Biochemist: The target is a Holliday junction resolvase from Actinomycetes.

Target sequence: MNTVDVFVPGRPAPQGSKRHVGNGVMVESSKHVKPWRQDVREAVLNAMDGQSGWARGVPLWARIEFLMPRPSTARRGDAWHVKRPDLDKLVRAVLDAVGSAGLWADDSQVASLSVSKMLVRNHDASGCHVIVGELR

Starting minibinder: EEEVKKLEELLKKGGGMIFQMEFNPKVLERLPKNVRLALKNFKKEVERNGGIVPKRLFKKYKDFLKYYLEAYKEYLKDEKREKQ

Backbone model:
């Protein structure tokens, strides 16, 4: 399996965000996480181009760069997204989707992970850049 | 230039049509990497769907297709000047 390098357009959605609706009940607060994960999975499958993913035990690195929609309060020149959703919850959703595409056998194979959350710029559209390769 | 018309037709119709255009590498190099990768994925998704662009897929890639169209028009303009 060669290095996978893909951009997934859309609005990144967080995994595991919960909110109380009263009476001790917790619900998923992002109604978009399931469609977002489907988009990530499909993009990874297309990038694999019919090849099998990495076998169990192969050490991997991953890089995930989120490009988030600009909020109404963002000033021209702001580069970093510093609002909700939290970066770790965005990463969780993407890792789950990548694993569901069969790119690796188990999430534990990701031994090195680099992530960032930035605002979109001119001619950029929102989504995430996902790169996965083998550690030597 | 026929490629411009095909893309404009897709953008007007909003999907539900056959799309068999190839993206010009010289136009692609004018675009940010995330846009180029997104268009590559769009092409694969369309091919997997028998060349038909579903409306859900169009909605996801609409902005990227618009960026490509803009870049193509600029590319054609630059080519015309270089040949004068």
């Amino acid at each position: 399996m060669n290095t996978v390098d893909v951009f997934v357009p859309g609005r990144p959605a967080p995994q595991g965000s919960k909110r109380h609706v009263g009476n001790g009940v917790m619900v998923e607060s992002s109604k978009h996480v399931k469609p977002w994960r489907q988009d990530v999975r499909e993009a990874v499958l297309n990038a694999m181009d019919g090849q099998s993913g990495w076998a169990r035990g192969v050490p991997l690195w991953a890089r995930i760069e989120f490009l988030m929609p600009r909020p109404s309060t963002a000033r021209r020149g702001d580069a970093w997204h510093v609002k909700r959703p939290d970066l770790d919850k965005l990463v969780r959703a993407v890792l789950d989707a990548v694993g569901s595409a069969g790119l690796w056998a188990d999430d534990s194979q990701v031994a090195s992970l680099s992530v960032s959350k930035m605002l979109v710029r001119n001619h950029d559209a929102s989504g995430c850049h996902v790169i996965v390769g083998e550690l030597r | 230039e026929e490629e411009v018309k095909k893309l404009e037709e897709l953008l007007k119709k909003g999907g539900g049509m056959i799309f068999q255009m190839e993206f010009n590498p010289k136009v692609l190099e004018r675009l940010p990497k995330n846009v180029r990768l997104a268009l590559k994925n769009f092409k694969k998704e369309v091919e997997r769907n028998g060349g038909i662009v579903p409306k859900r897929l169009f909605k996801k890639y609409k902005d990227f297709l618009k960026y490509y169209l803009e870049a193509y028009k600029e590319y054609l303009k630059d080519e015309k000047r270089e040949k004068q």

Structural biologist: Every structure and binding outcome here is a computer prediction, not a measurement.

Biochemist: With the starting binder as the reference, what does L37F+Y61F do?

Structural biologist: Computed binding goes down. In the reference, Leu37 on helix 3 rests against target Asp5 and Val6, and Tyr61 on helix 4 against target Pro9. The mutant cannot be placed reliably, so its contacts are unknown.

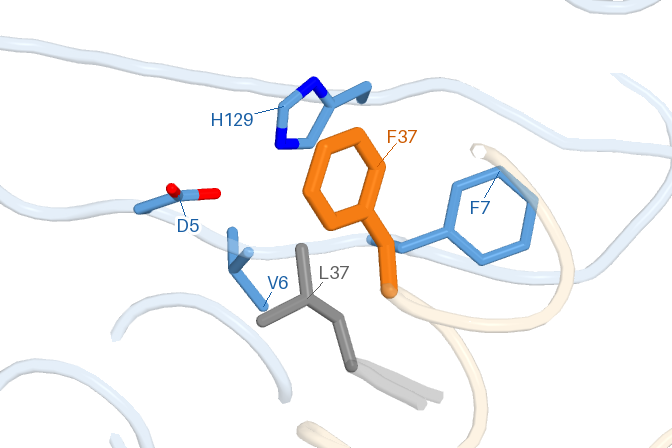
L37F near target Asp5 and Val6, with the old side chain gray, the new one orange and target residues blue. Throughout, dashed lines are the polar contacts of just the one model drawn; the text goes by what most predictions agree on, which may be fewer bonds.

Biochemist: And P32Y+L37W+N41T?

Structural biologist: That is predicted to diminish binding. Besides Leu37, it replaces loop residue Pro32, which grazes target Asp124, and Asn41, which meets target Ala43 and hydrogen-bonds to target Asn46. Threonine may be too short for that bond, but the mutant's placement is uncertain.

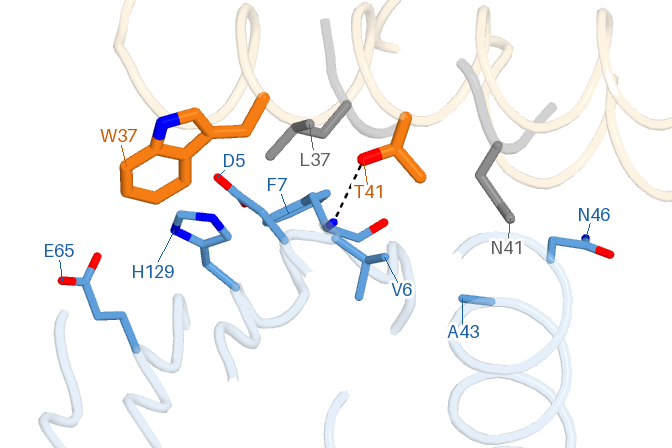
L37W+N41T near target Val6, Ala43 and Asn46.

Biochemist: What about K33A+N34E?

Structural biologist: Computed binding falls, with no dependable structure. Alanine cannot keep Lys33's salt bridge to target Asp5, and glutamate puts a charge where Asn34 lies against target Phe7.

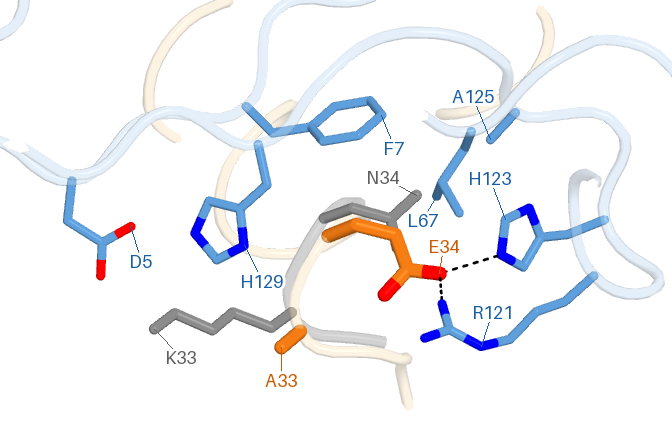
K33A+N34E near target Asp5 and Phe7.

Biochemist: N41D+E45D?

Structural biologist: Computed binding goes down, and the new contacts are unresolved. Binder Glu45 already sits near target Glu42, so turning the neighboring Asn41 acidic may add repulsion.

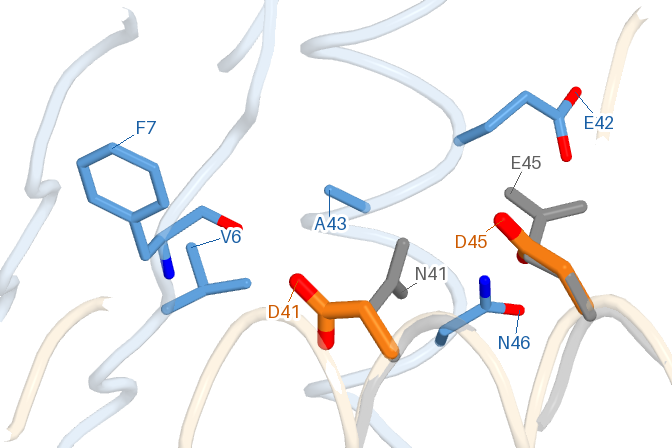
N41D+E45D overlaid on the reference, near target Glu42 and Asn46.

Biochemist: How does K33E+K60E+E70L fare?

Structural biologist: It is predicted to diminish binding. Binder Lys33 and Lys60 pair with target Asp5 and Asp39 respectively, while binder Glu70 has no lasting partner. No clear arrangement emerges, but the charge reversals plausibly turn attraction into repulsion.

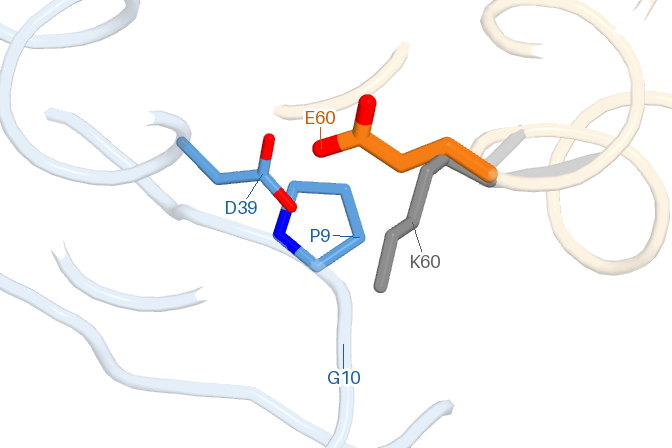
K60E overlaid on the reference, near target Asp39.

Biochemist: And L37Y+N41Q+F64Y?

Structural biologist: Computed binding drops. Binder Phe64 nestles against target Phe7, Pro9 and Ala125, a nonpolar patch. All three side chains grow, so crowding is possible, though there is no reliable geometry to check.

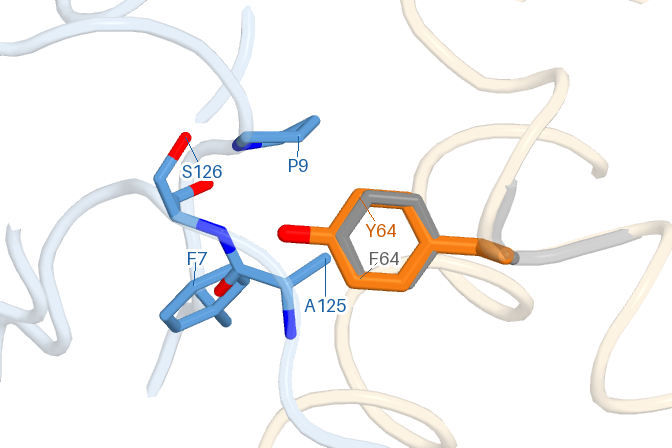
F64Y overlaid on the reference, near target Phe7, Pro9 and Ala125.

Biochemist: What about N34T+Y67F?

Structural biologist: Computed binding goes up sharply, and this becomes the reference. Thr34 keeps asparagine's contact with target Phe7 and adds a hydrogen bond to target Asp124. Phe67 lies against target His123 and Asp124, as tyrosine does. Threonine's methyl and hydroxyl may suit that mixed surface, but neither mutation is tested alone.

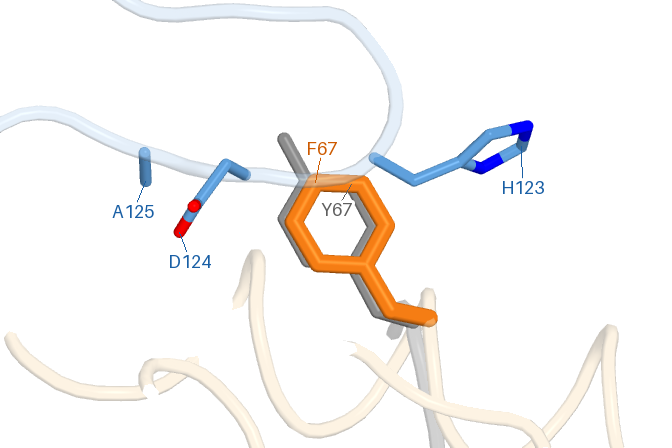
Y67F near target His123, Asp124 and Ala125.

Biochemist: From there, N41F+Y61R+F64V?

Structural biologist: Computed binding falls steeply, leaving no trustworthy complex. Phenylalanine cannot reproduce Asn41's side-chain hydrogen bond to target Asn46, and the aromatic rings covering target Pro9 are gone.

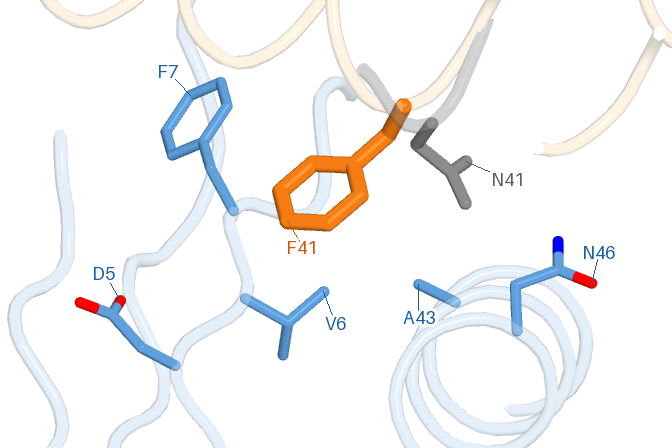
N41F near target Ala43 and Asn46.

Biochemist: D63E+F67I?

Structural biologist: It is predicted to diminish binding greatly. Binder residue 63 still just brushes target Ala125, and residue 67 still meets target His123 and Asp124, so the contacts don't explain the loss.

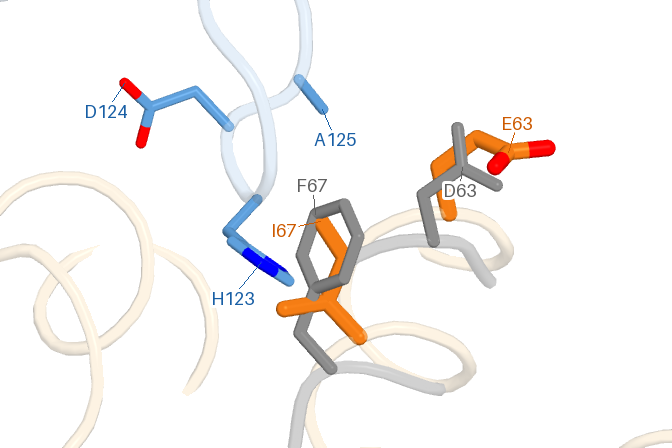
D63E+F67I near target His123, Asp124 and Ala125.

Biochemist: What happens with N41F+F64W?

Structural biologist: Computed binding goes far down, and the binder's position is unclear. The amide that bonds to target Asn46 is again missing, and tryptophan may be too bulky beside target Phe7 and Pro9.

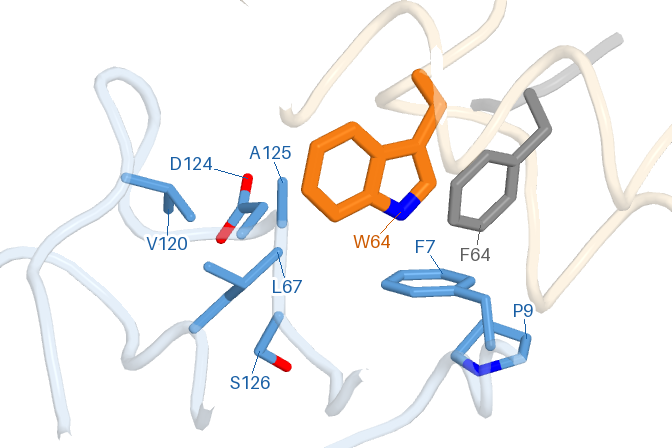
F64W near target Phe7, Pro9 and Ala125.

Biochemist: And K33T+A38R+E70R?

Structural biologist: Computed binding drops heavily. The lysine that pairs with target Asp5 is removed, and a long arginine replaces Ala38, which only skims target Phe7. Either could hurt, but the new contacts are undetermined.

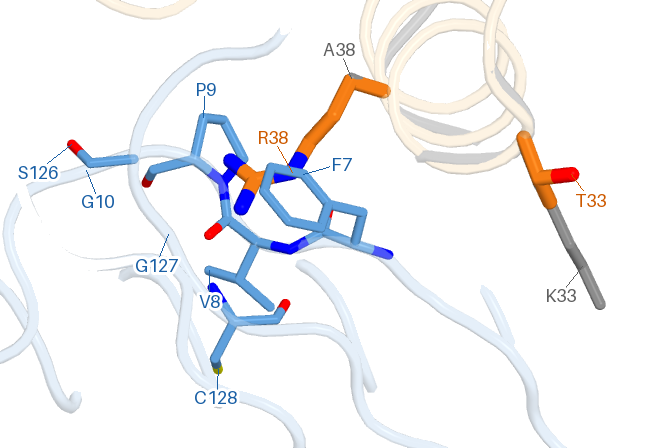
K33T+A38R overlaid on the reference, near target Phe7, Val8 and Pro9.

Biochemist: L37S+N41K+F64L?

Structural biologist: That is predicted to diminish binding severely, with no settled fit. In this reference, Leu37 spans target Asp5, Val6, Phe7 and His129. A small, polar serine probably cannot cover that strand surface, although the other mutations may contribute.

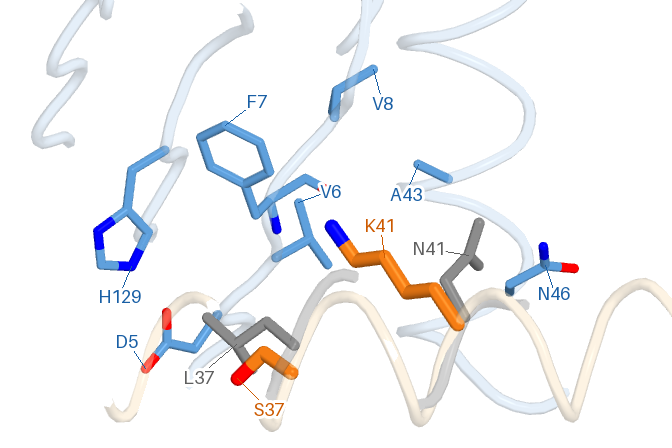
L37S+N41K overlaid on the reference, near target Val6, Phe7 and Asn46.

Biochemist: How about T34I+L37F+E70H?

Structural biologist: Computed binding plunges. Isoleucine lacks the hydroxyl that Thr34 offers target Asp124, and phenylalanine may fit Leu37's site poorly. Without a credible structure, both remain inferences.

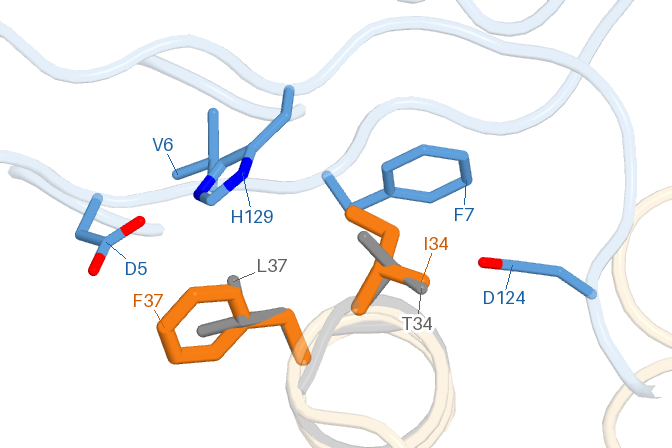
T34I+L37F overlaid on the reference, near target Phe7, Asp124 and His129.

Biochemist: N41D+R48H+F64R?

Structural biologist: Computed binding goes down sharply, and the mutant has no clear placement. Binder Asn41 and Arg48 both hydrogen-bond to target Asn46 in the reference. Changing them may disturb that site, while Arg64 would bring charge to the nonpolar patch.

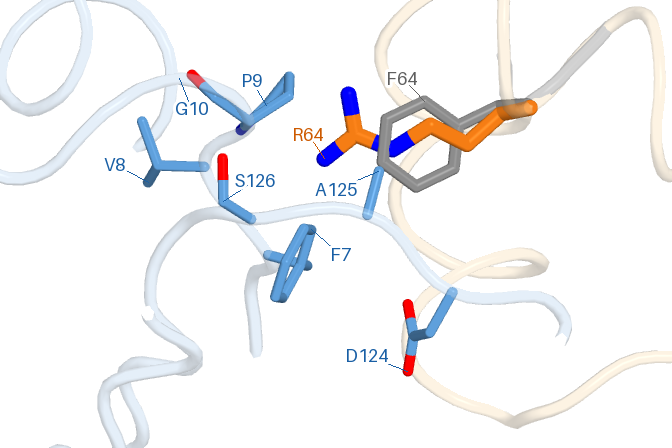
F64R overlaid on the reference, near target Phe7, Pro9 and Ala125.

Biochemist: And E45D+R48H?

Structural biologist: This pair is predicted to diminish binding. Asp45 retains Glu45's hydrogen bond to target Asn46, but His48 only grazes that residue, losing arginine's bond. A new salt bridge from binder Lys60 to target Glu42 apparently doesn't compensate.

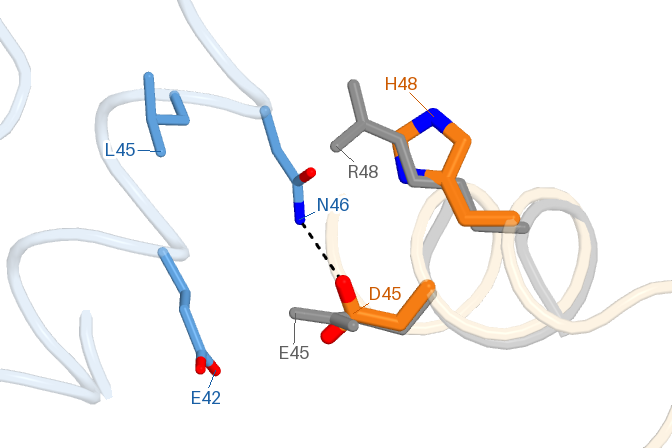
E45D+R48H near target Glu42, Leu45 and Asn46.

Biochemist: What does K33S+A38T do?

Structural biologist: Computed binding falls a long way, with the interface unresolved. Serine cannot form Lys33's salt bridge to target Asp5, and threonine adds bulk beside target Phe7. Their effects can't be separated.

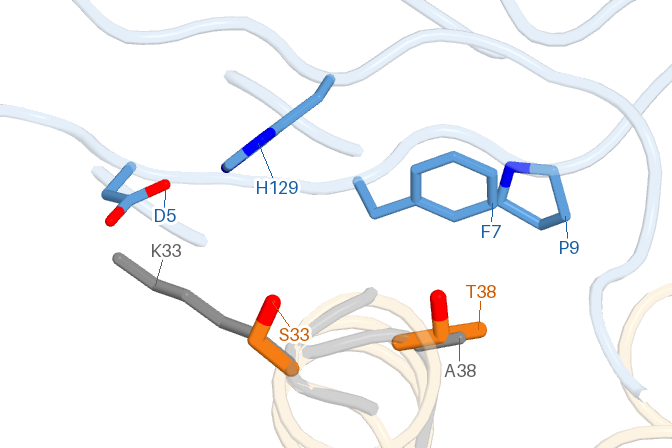
K33S+A38T near target Asp5, Phe7 and Pro9.

Biochemist: V35I+F64V+F67I?

Structural biologist: It is predicted to boost binding and becomes the reference. Where Val35 only skims the target's loop, Ile35 presses against its Asp124 and Ala125. Ile67 keeps target His123 and Asp124 and adds Ala125, while the smaller Val64 retains only target Pro9.

Elsewhere, binder Pro32 settles against target Asp124, binder Arg56 pairs with target Glu42, and binder Asn41 moves its hydrogen bond from target Asn46 to the Ala43 backbone. Binder Lys44 loses contact with target Asn46, and binder Lys60 its salt bridge to target Asp39. F64V and F67I each appear in earlier losing mutants, so their value may depend on their neighbors.

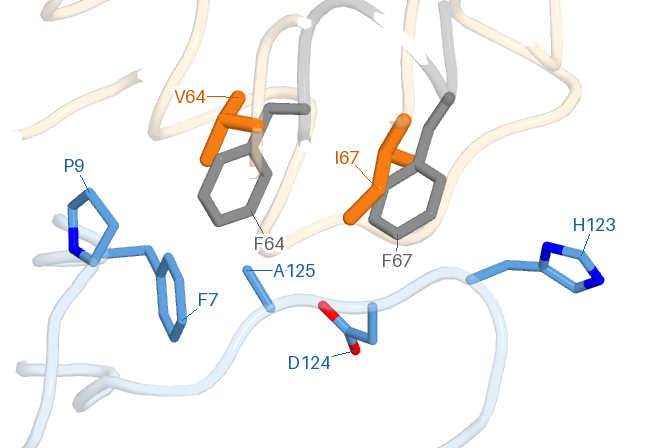
F64V+F67I near target Pro9, His123, Asp124 and Ala125.

Biochemist: What about N41S+K44H+V64R?

Structural biologist: Computed binding goes down steeply, and no reliable complex emerges. Asn41's bond to target Ala43 and Lys44's salt bridge to target Asp49 are both at risk, and arginine probably suits target Pro9 poorly.

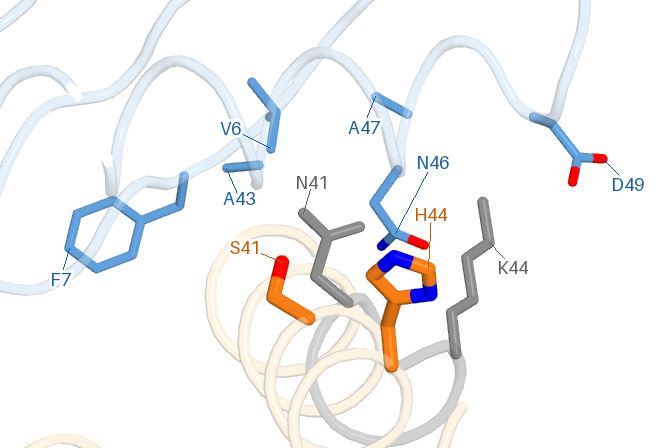
N41S+K44H near target Ala43, Asn46 and Asp49.

Biochemist: And I18E+K44G+R81K?

Structural biologist: Computed binding goes up, making this the reference. Gly44 gives up the salt bridge to target Asp49 and only brushes target Asn46. Binder Asn41 now lies against Asn46 and hydrogen-bonds to it, including through backbone. Removing lysine may let the helices sit closer. Binder positions 18, in a loop, and 81, on helix 4, have no steady target partner before or after, but could act indirectly.

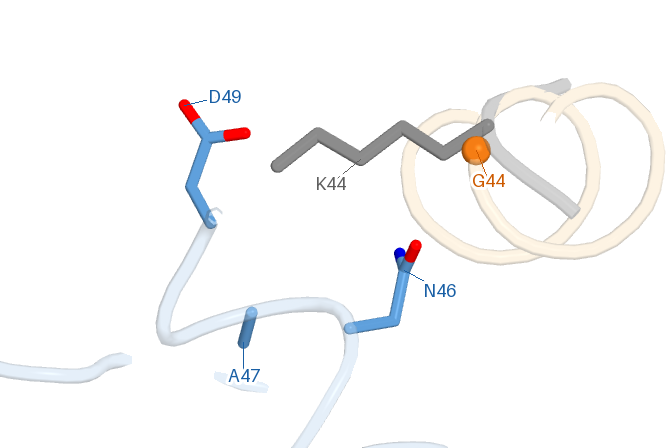
K44G near target Asn46, Ala47 and Asp49.

Biochemist: Which design ranks highest overall?

Structural biologist: That mutant, which carries I18E+N34T+V35I+K44G+F64V+Y67I+R81K. Its computed binding is far above the start's, and its interface is confidently predicted.

Final sequence: EEEVKKLEELLKKGGGMEFQMEFNPKVLERLPKTIRLALKNFKGEVERNGGIVPKRLFKKYKDVLKIYLEAYKEYLKDEKKEKQ

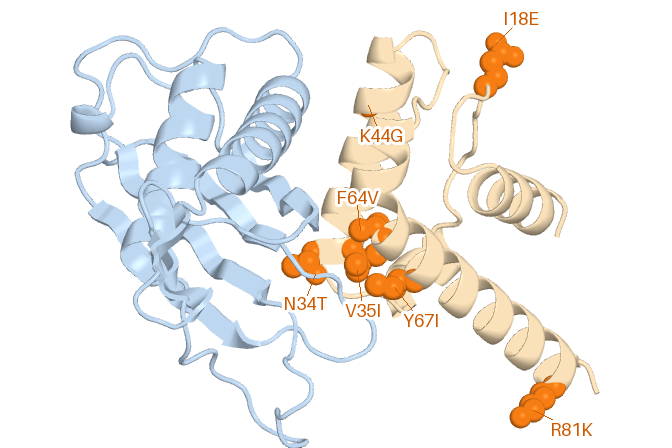
The final complex, with the target pale blue, the binder pale orange and side chains that differ from the start as orange spheres.

Biochemist: So what does this target want from a binder?

Structural biologist: The predictions favor moderately sized nonpolar side chains on helices 3 and 4. Binder Leu37 covers the target's strands around Phe7, Ile35 and Ile67 meet its loop around Asp124, and Val64 joins the aromatic Tyr61 over its Pro9.

They also favor neutral hydrogen-bonding groups: Thr34 for target Asp124, and Asn41 for target Ala43 and Asn46, perhaps helped by a small residue at 44. Basic side chains match the target's acids, with Lys33 facing its Asp5, Arg56 its Asp39 and Glu42, and Lys60 its Asp39.

They disfavor replacing binder Lys33 or Asn41, aromatics or serine at 37, larger residues at 38, histidine at 48, and arginine or tryptophan at 64. Since every mutant combines mutations, each single-position preference remains an inference.